Side-chain swaps in a nanobody against a nucleotidyltransferase domain

The target was a nucleotidyltransferase domain-containing protein from Bacteroidota: MFGLKDSDIEAMNHVLRAFPGIEEAVIFGSRAMGNYRRGSDVDIALFGEGVDVDTAQKVAWQLNEETLMPYRFDVLSYANISNPDLRDHIRRVGLTLYSTNPHRIAGEPVEEYLKSK

The starting nanobody, numbered sequentially rather than by an antibody scheme, was: QVQLVESGGSLVQPGGSLRLSCAASGRTSDIYVIGWFRQAPGKEREFVAAISWNGGGTNYADSAKGRFTLSRDNTKNTVYLQMNSLKPDDTAVYYCAASKFDFLGREEEYYSYWGQGTQVTVSS

In silico complex, binder last:
């Protein structure tokens, strides 16, 4: 899924679970759209109460520096994105990677998460 | 609409230097990022470097780090790519691209406007 191995997704979820404010982590860009290349970045938007730029930076650091995964990770706090075009892109193409709601499944559109809030 | 025009592409010897320019015109108020991409014959177009339009930082591909430097003219609307220690592998058409996203993205899909390209050839 997303052009990632199941072991990669498990490693990512392990990192994300360490940050209790994260309610939803969403992949956007080429890996959500399905037009990724082998070396494509993994671009992630984080949602949740108190998830700020510092949280996003800590998550990015752990994914890039503390795992054996060969990808470059870019991590954003959705609430701190003021650019309307970027917010719209994430809403249109974003797919759930990780959720604290056990009824949400990886690959579901982020719009369904946003409408339930 | 935004127009982007690259200039400065040339033939240089290995080890040489070259400075590319990207001039933006039109509705530039929507530009947040300028990126440089390149495409060598028979290869896919690849990311080289990106710079925030208003001083928010830079992002360099591994192949560019330490050799290429982005800068921006204080009078605006022009971004420069200074390329030093050029190698034959740097031979490509170099494209300037602009993004409406406030995000130093490395993938082509983040860039809405593209120039026509300028040829850089590094040959002994």
């Amino acid at each position: 899924m997303f052009g990632l191995k199941d072991s990669d997704i498990e490693a990512m979820n392990h990192v994300l679970r360490a940050f209790p404010g994260i309610e939803e982590a969403v992949i956007f860009g080429s890996r959500a759209m399905g037009n990724y290349r082998r070396g494509s970045d993994v671009d992630i938007a984080l949602f949740g109460e108190g998830v700020d730029v510092d949280t996003a930076q800590k998550v990015a650091w752990q994914l890039n520096e503390e795992t054996l995964m060969p990808y470059r990770f870019d991590v954003l706090s959705y609430a701190n994105i003021s650019n309307p075009d970027l917010r719209d892109h994430i809403r249109r193409v974003g797919l759930t990677l990780y959720s604290t709601n056990p009824h949400r499944i990886a690959g579901e559109p982020v719009e369904e998460y946003l409408k339930s809030k | 609409q935004v127009q982007l025009v690259e200039s400065g592409g040339s033939l240089v010897q290995p080890g040489g230097s070259l400075r590319l320019s990207c001039a933006a015109s039109g509705r530039t108020s929507d530009i947040y990022v300028i990126g440089w991409f390149r495409q060598a014959p028979g290869k896919e177009r690849e990311f080289v470097a990106a710079i925030s339009w208003n001083g928010g930082g830079t992002n360099y591909a591994d192949s560019a780090k330490g050799r290429f430097t982005l800068s921006r003219d204080n009078t605006k609307n022009t971004v420069y790519l200074q390329m030093n220690s050029l190698k034959p592998d740097d031979t490509a058409v170099y494209y300037c691209a602009a993004s409406k996203f406030d995000f130093l993205g490395r993938e082509e899909e983040y860039y809405s406007y593209w120039g026509q390209g300028t040829q850089v050839t590094v040959s002994s």

Every structure and binding outcome here was predicted from a modelled interface, and none was measured.

The first design put phenylalanine in place of the nanobody's Tyr32 and methionine in place of its Phe101. Predicted binding was greatly improved. Position 32, in CDR1, only grazed target Asn83 either way, while Met101, in CDR3, lay against target Asp85, Leu86 and His89, as the ring had. Nearby, binder Phe103 gained contact with target Phe28 and Leu86, and binder Tyr110 with target His89. The flexible methionine may have let the loop settle closer, though neither swap was tested alone. Both were carried forward.

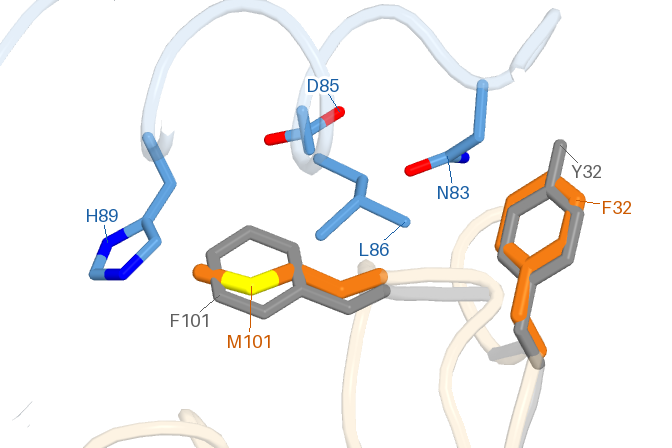
Methionine in place of Phe101 and phenylalanine in place of Tyr32, old side chains gray and new orange, with target Asn83, Asp85, Leu86 and His89 in blue. The close-ups each come from a single predicted structure, whose polar contacts are dashed; the text counts only contacts that most of the models share.

Next came glutamate in place of Asp102 and methionine in place of Tyr110. The modelled interface deteriorated sharply. Glu102 kept the contacts with target Asn83, including a backbone hydrogen bond. Tyr110, however, had rested against target Phe28, Gly29 and His89 and hydrogen-bonded to Asp43, whereas methionine merely brushed His89. Losing the ring and its hydroxyl seemed the likelier cause, and neither swap was kept.

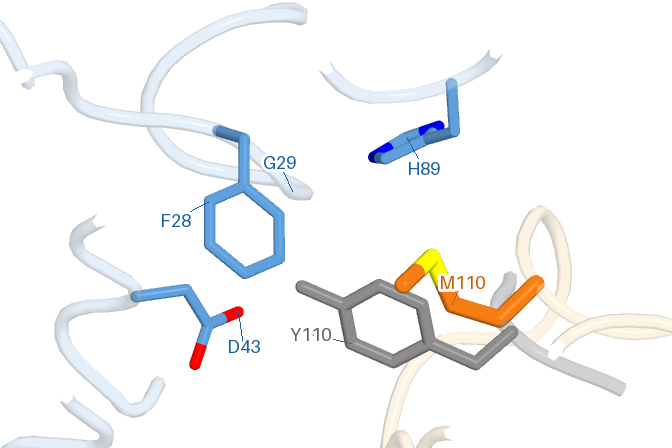
Methionine in place of Tyr110, with target Phe28, Gly29, Asp43 and His89.

With tyrosine in place of Phe103 and glycine in place of Glu107, the nanobody outperformed the best design so far in silico. Tyr103 stayed against target Phe28, Asp74, Leu76 and Leu86 and added hydrogen bonds to Asp43 and Asp74. Glycine gave up the glutamate's hydrogen bonds to target Ser30, Ser40 and the Asp41 backbone, but removed a negative charge near Asp41 and Asp43. Binder Glu109 also gained contact with target Gly29 and a hydrogen bond to Ser30, while nearing Asp43. Adding a donor and removing an acid could each have suited this acidic patch. This became the best design so far.

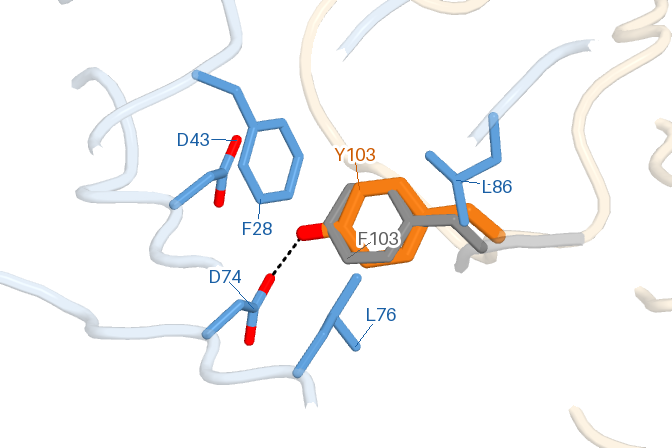
Tyrosine in place of Phe103, with target Phe28, Asp43, Asp74, Leu76 and Leu86.

Phenylalanine in place of Met101 and aspartate in place of Glu109 made that design far less likely to bind, by the model. No reliable pose emerged, so only the old contacts offered clues. Glu109 had touched target Gly29, Ser30 and Met33, hydrogen-bonding to the serine's side chain and backbone. The shorter aspartate might not have reached, and the restored ring at 101 could also have contributed.

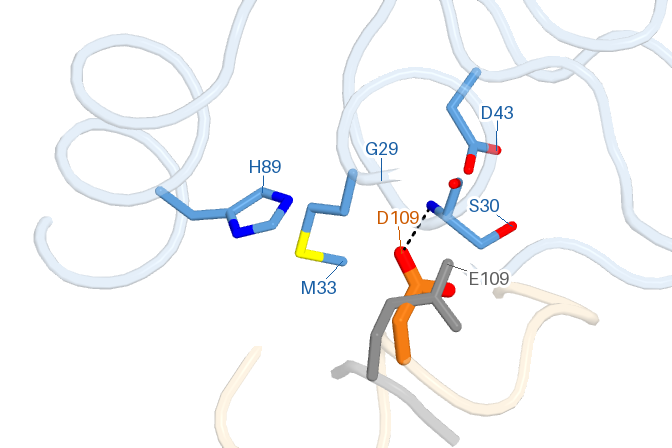
Aspartate in place of Glu109, with target Gly29, Ser30, Met33 and Asp43.

Phenylalanine in place of Met101 was then paired with serine in place of Gly107. Predicted binding was greatly reduced, and the nanobody could not be placed with confidence. Gly107 had no persistent target contact to lose, but its backbone freedom may have mattered. Alternatively, the rigid ring at 101 may have fitted the target helix bearing Leu86 less well than methionine.

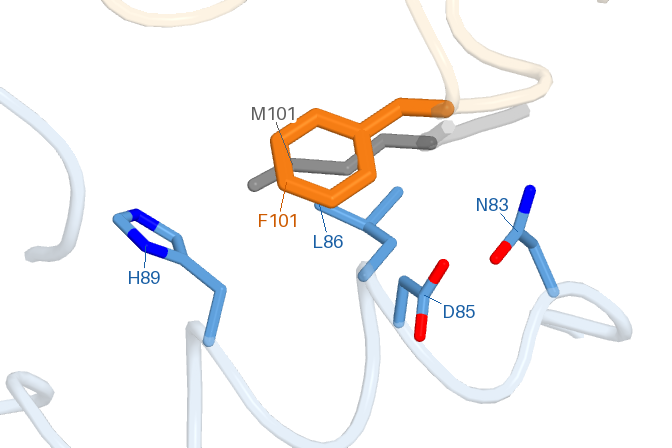
Phenylalanine in place of Met101, with target Asn83, Asp85, Leu86 and His89.

A design with lysine in place of Tyr103 and phenylalanine in place of Glu109 underperformed badly in silico. Its pose was uncertain. Lysine could in principle pair with the target's aspartates, but it lacked the ring that had met target Phe28 and the leucines, and a phenyl side chain could not hydrogen-bond to target Ser30.

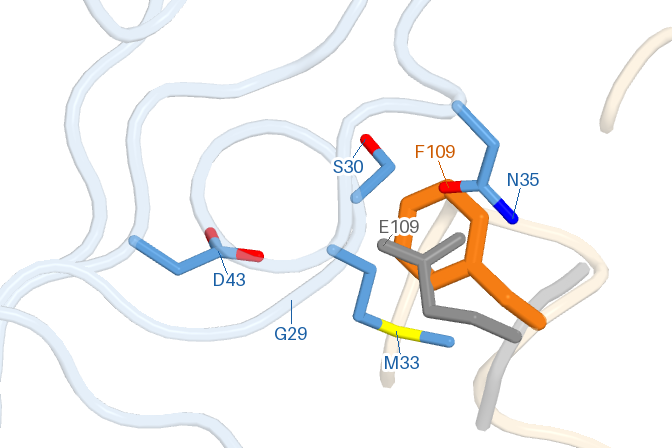
Phenylalanine in place of Glu109, laid onto the earlier design's pose, with target Gly29, Ser30, Met33 and Asn35.

The next swaps were isoleucine in place of Glu109 and arginine in place of Tyr110. The modelled interface deteriorated severely, leaving no dependable arrangement. The original pair had covered target Phe28, Gly29 and Ser30, and probably supplied a fit that a branched hydrocarbon and a flexible cation could not reproduce.

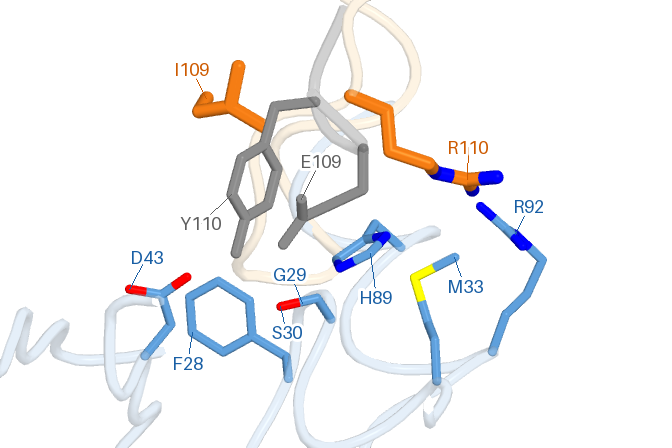
Isoleucine in place of Glu109 and arginine in place of Tyr110, overlaid on the earlier pose, with target Phe28, Gly29, Ser30, Asp43 and His89.

Glutamate in place of Phe32, with phenylalanine in place of Met101, left the nanobody much less likely to bind, by the model. The contacts did not explain this: position 32 still skimmed target Asn83, and Phe101 met the same helix residues as methionine. Each return to Phe101 had now accompanied a large decline, though always alongside another swap.

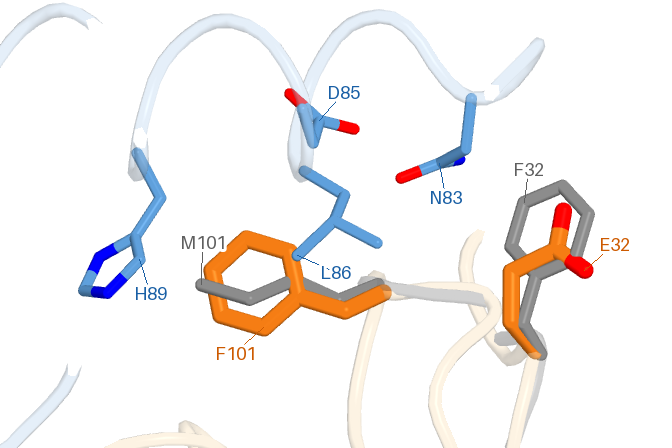
Phenylalanine in place of Met101 and glutamate in place of Phe32, with target Asn83, Asp85, Leu86 and His89.

Another design carried asparagine in place of Tyr103 and phenylalanine in place of Tyr110. Predicted binding was markedly reduced. Asn103 reached only target Leu86. Phe110 kept the ring contacts but lost the hydrogen bond to target Asp43, and binder Glu109 lost its bond to the side chain of target Ser30. Reduced packing and lost hydrogen bonds could both have contributed.

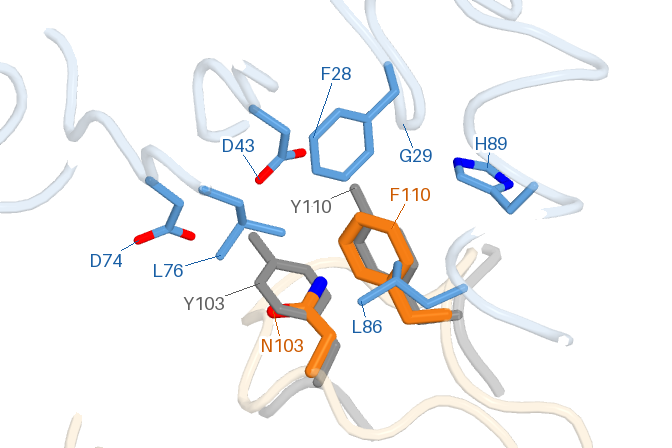
Phenylalanine in place of Tyr110 and asparagine in place of Tyr103, with target Phe28, Asp43, Asp74, Leu86 and His89.

With tryptophan in place of Phe32 and arginine in place of Tyr103, the nanobody underperformed the best design so far in silico. Trp32 remained at the fringe, by target Asn83. Arg103 formed salt bridges with target Asp43 and Asp74 and still touched Phe28 and Leu86, but lost Leu76, while binder Asp102 lost its backbone hydrogen bond to target Asn83. Charge pairing may have only partly made up for the ring's fit.

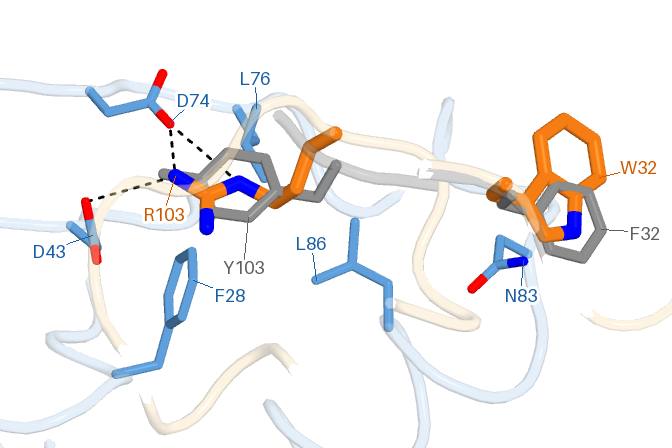
Arginine in place of Tyr103 and tryptophan in place of Phe32, with target Asp43, Asp74, Leu76 and Asn83.

Tyrosine went in place of both Glu108 and Glu109, and the modelled interface deteriorated greatly. No trustworthy pose was found. Glu108 had only glanced off target Arg37, so losing the hydrogen bonds from Glu109 to target Ser30 seemed more important, although the added bulk could also have interfered.

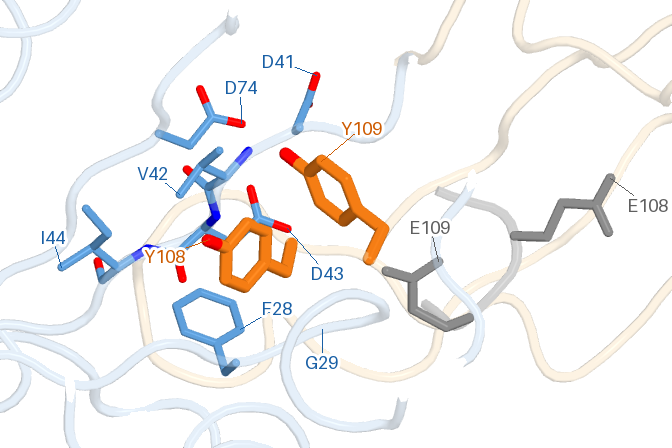
Tyrosines in place of Glu108 and Glu109, superimposed on the earlier pose, with target Phe28, Asp41, Asp43 and Asp74.

Aspartate in place of Phe32 and arginine in place of Glu109 gave a design far less likely to bind, by the model. Its placement was unresolved. Glu109 had sat near the like-charged target Asp43, yet reversing its charge brought no evident benefit in this pairing, perhaps because the carboxylate's bonds to target Ser30 mattered more.

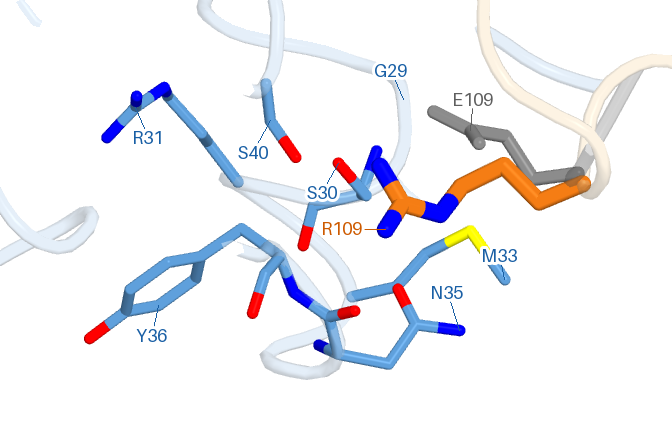
Arginine in place of Glu109, set onto the earlier pose, with target Gly29, Ser30, Arg31 and Met33.

Leucine in place of Tyr103 came with glycine in place of Arg106. This design underperformed heavily in silico and had no convincing pose. Leucine could not hydrogen-bond to the target's aspartates as tyrosine had, and glycine removed a side chain that had leaned on target Asp41 and Arg72. Any relief of repulsion from Arg72 was apparently outweighed.

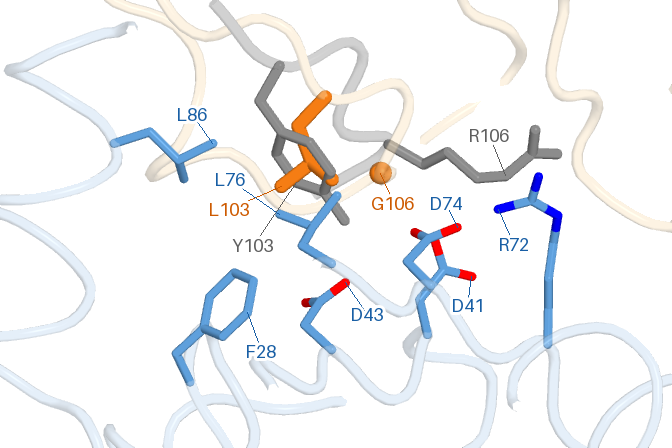
Leucine in place of Tyr103 and glycine in place of Arg106, with target Asp41, Asp43, Arg72 and Asp74.

With proline in place of Lys100 and leucine in place of Met101, predicted binding was strongly reduced. Lys100 had made a salt bridge to target Asp85 and a backbone hydrogen bond to Asn83; proline hardly reached either residue. Leu101 retained target Asp85 and Leu86 but missed His89. Either swap could have loosened the hold on this helix.

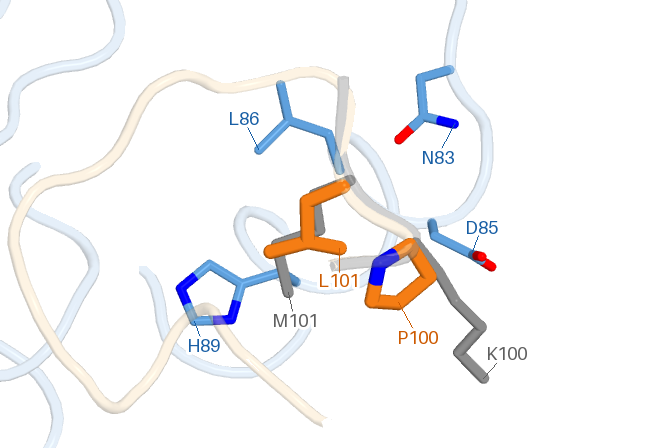
Leucine in place of Met101 and proline in place of Lys100, with target Asn83, Asp85, Leu86 and His89.

Alanine in place of Glu108 was combined with glutamate in place of Tyr110. The modelled interface deteriorated steeply, and the pose became unreliable. Position 108 had been peripheral, so the likelier problem was trading a well-seated ring for a negative charge near target Asp43.

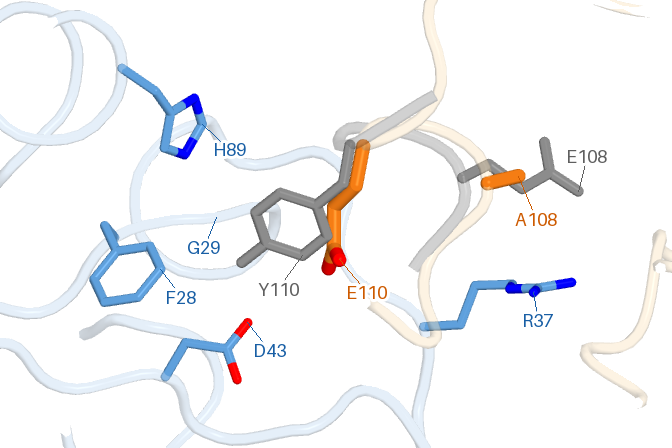
Glutamate in place of Tyr110 and alanine in place of Glu108, mapped onto the earlier pose, with target Phe28, Arg37, Asp43 and His89.

The best design overall was the third, carrying Phe32, Met101, Tyr103 and Gly107. It was far more likely to bind than the starting nanobody, by the model, and its interface was confidently predicted.

Its sequence was: QVQLVESGGSLVQPGGSLRLSCAASGRTSDIFVIGWFRQAPGKEREFVAAISWNGGGTNYADSAKGRFTLSRDNTKNTVYLQMNSLKPDDTAVYYCAASKMDYLGRGEEYYSYWGQGTQVTVSS

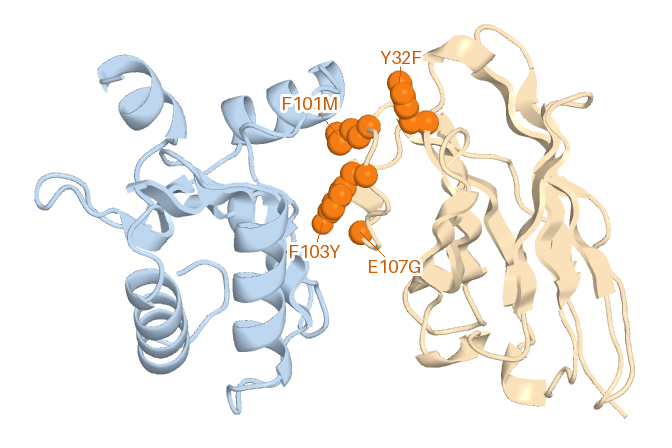
The whole final complex, target pale blue and binder pale orange, with side chains that differ from the start as orange spheres.

The predictions favored an interface carried by CDR3, although the swaps all came in pairs, so preferences at single positions remained inferences. Tyrosines at binder positions 103 and 110 suited a target surface where Phe28, Leu76 and Leu86 bordered Asp43 and Asp74, offering rings for packing and hydroxyls for the acids. Binder Lys100 and the flexible Met101 suited the target helix from Asp85 to His89, and binder Glu109 supplied a long hydrogen-bond acceptor for target Ser30. In the framework, Glu44 and Asp62 formed salt bridges with target Arg37 and Arg72, respectively, but were never varied.

The predictions also favored glycine at binder position 107, where glutamate had faced the target's aspartates. They argued against replacing the binder's Tyr103, Tyr110 or Glu109, even with a positive charge, and against phenylalanine or leucine at 101 and proline at 100.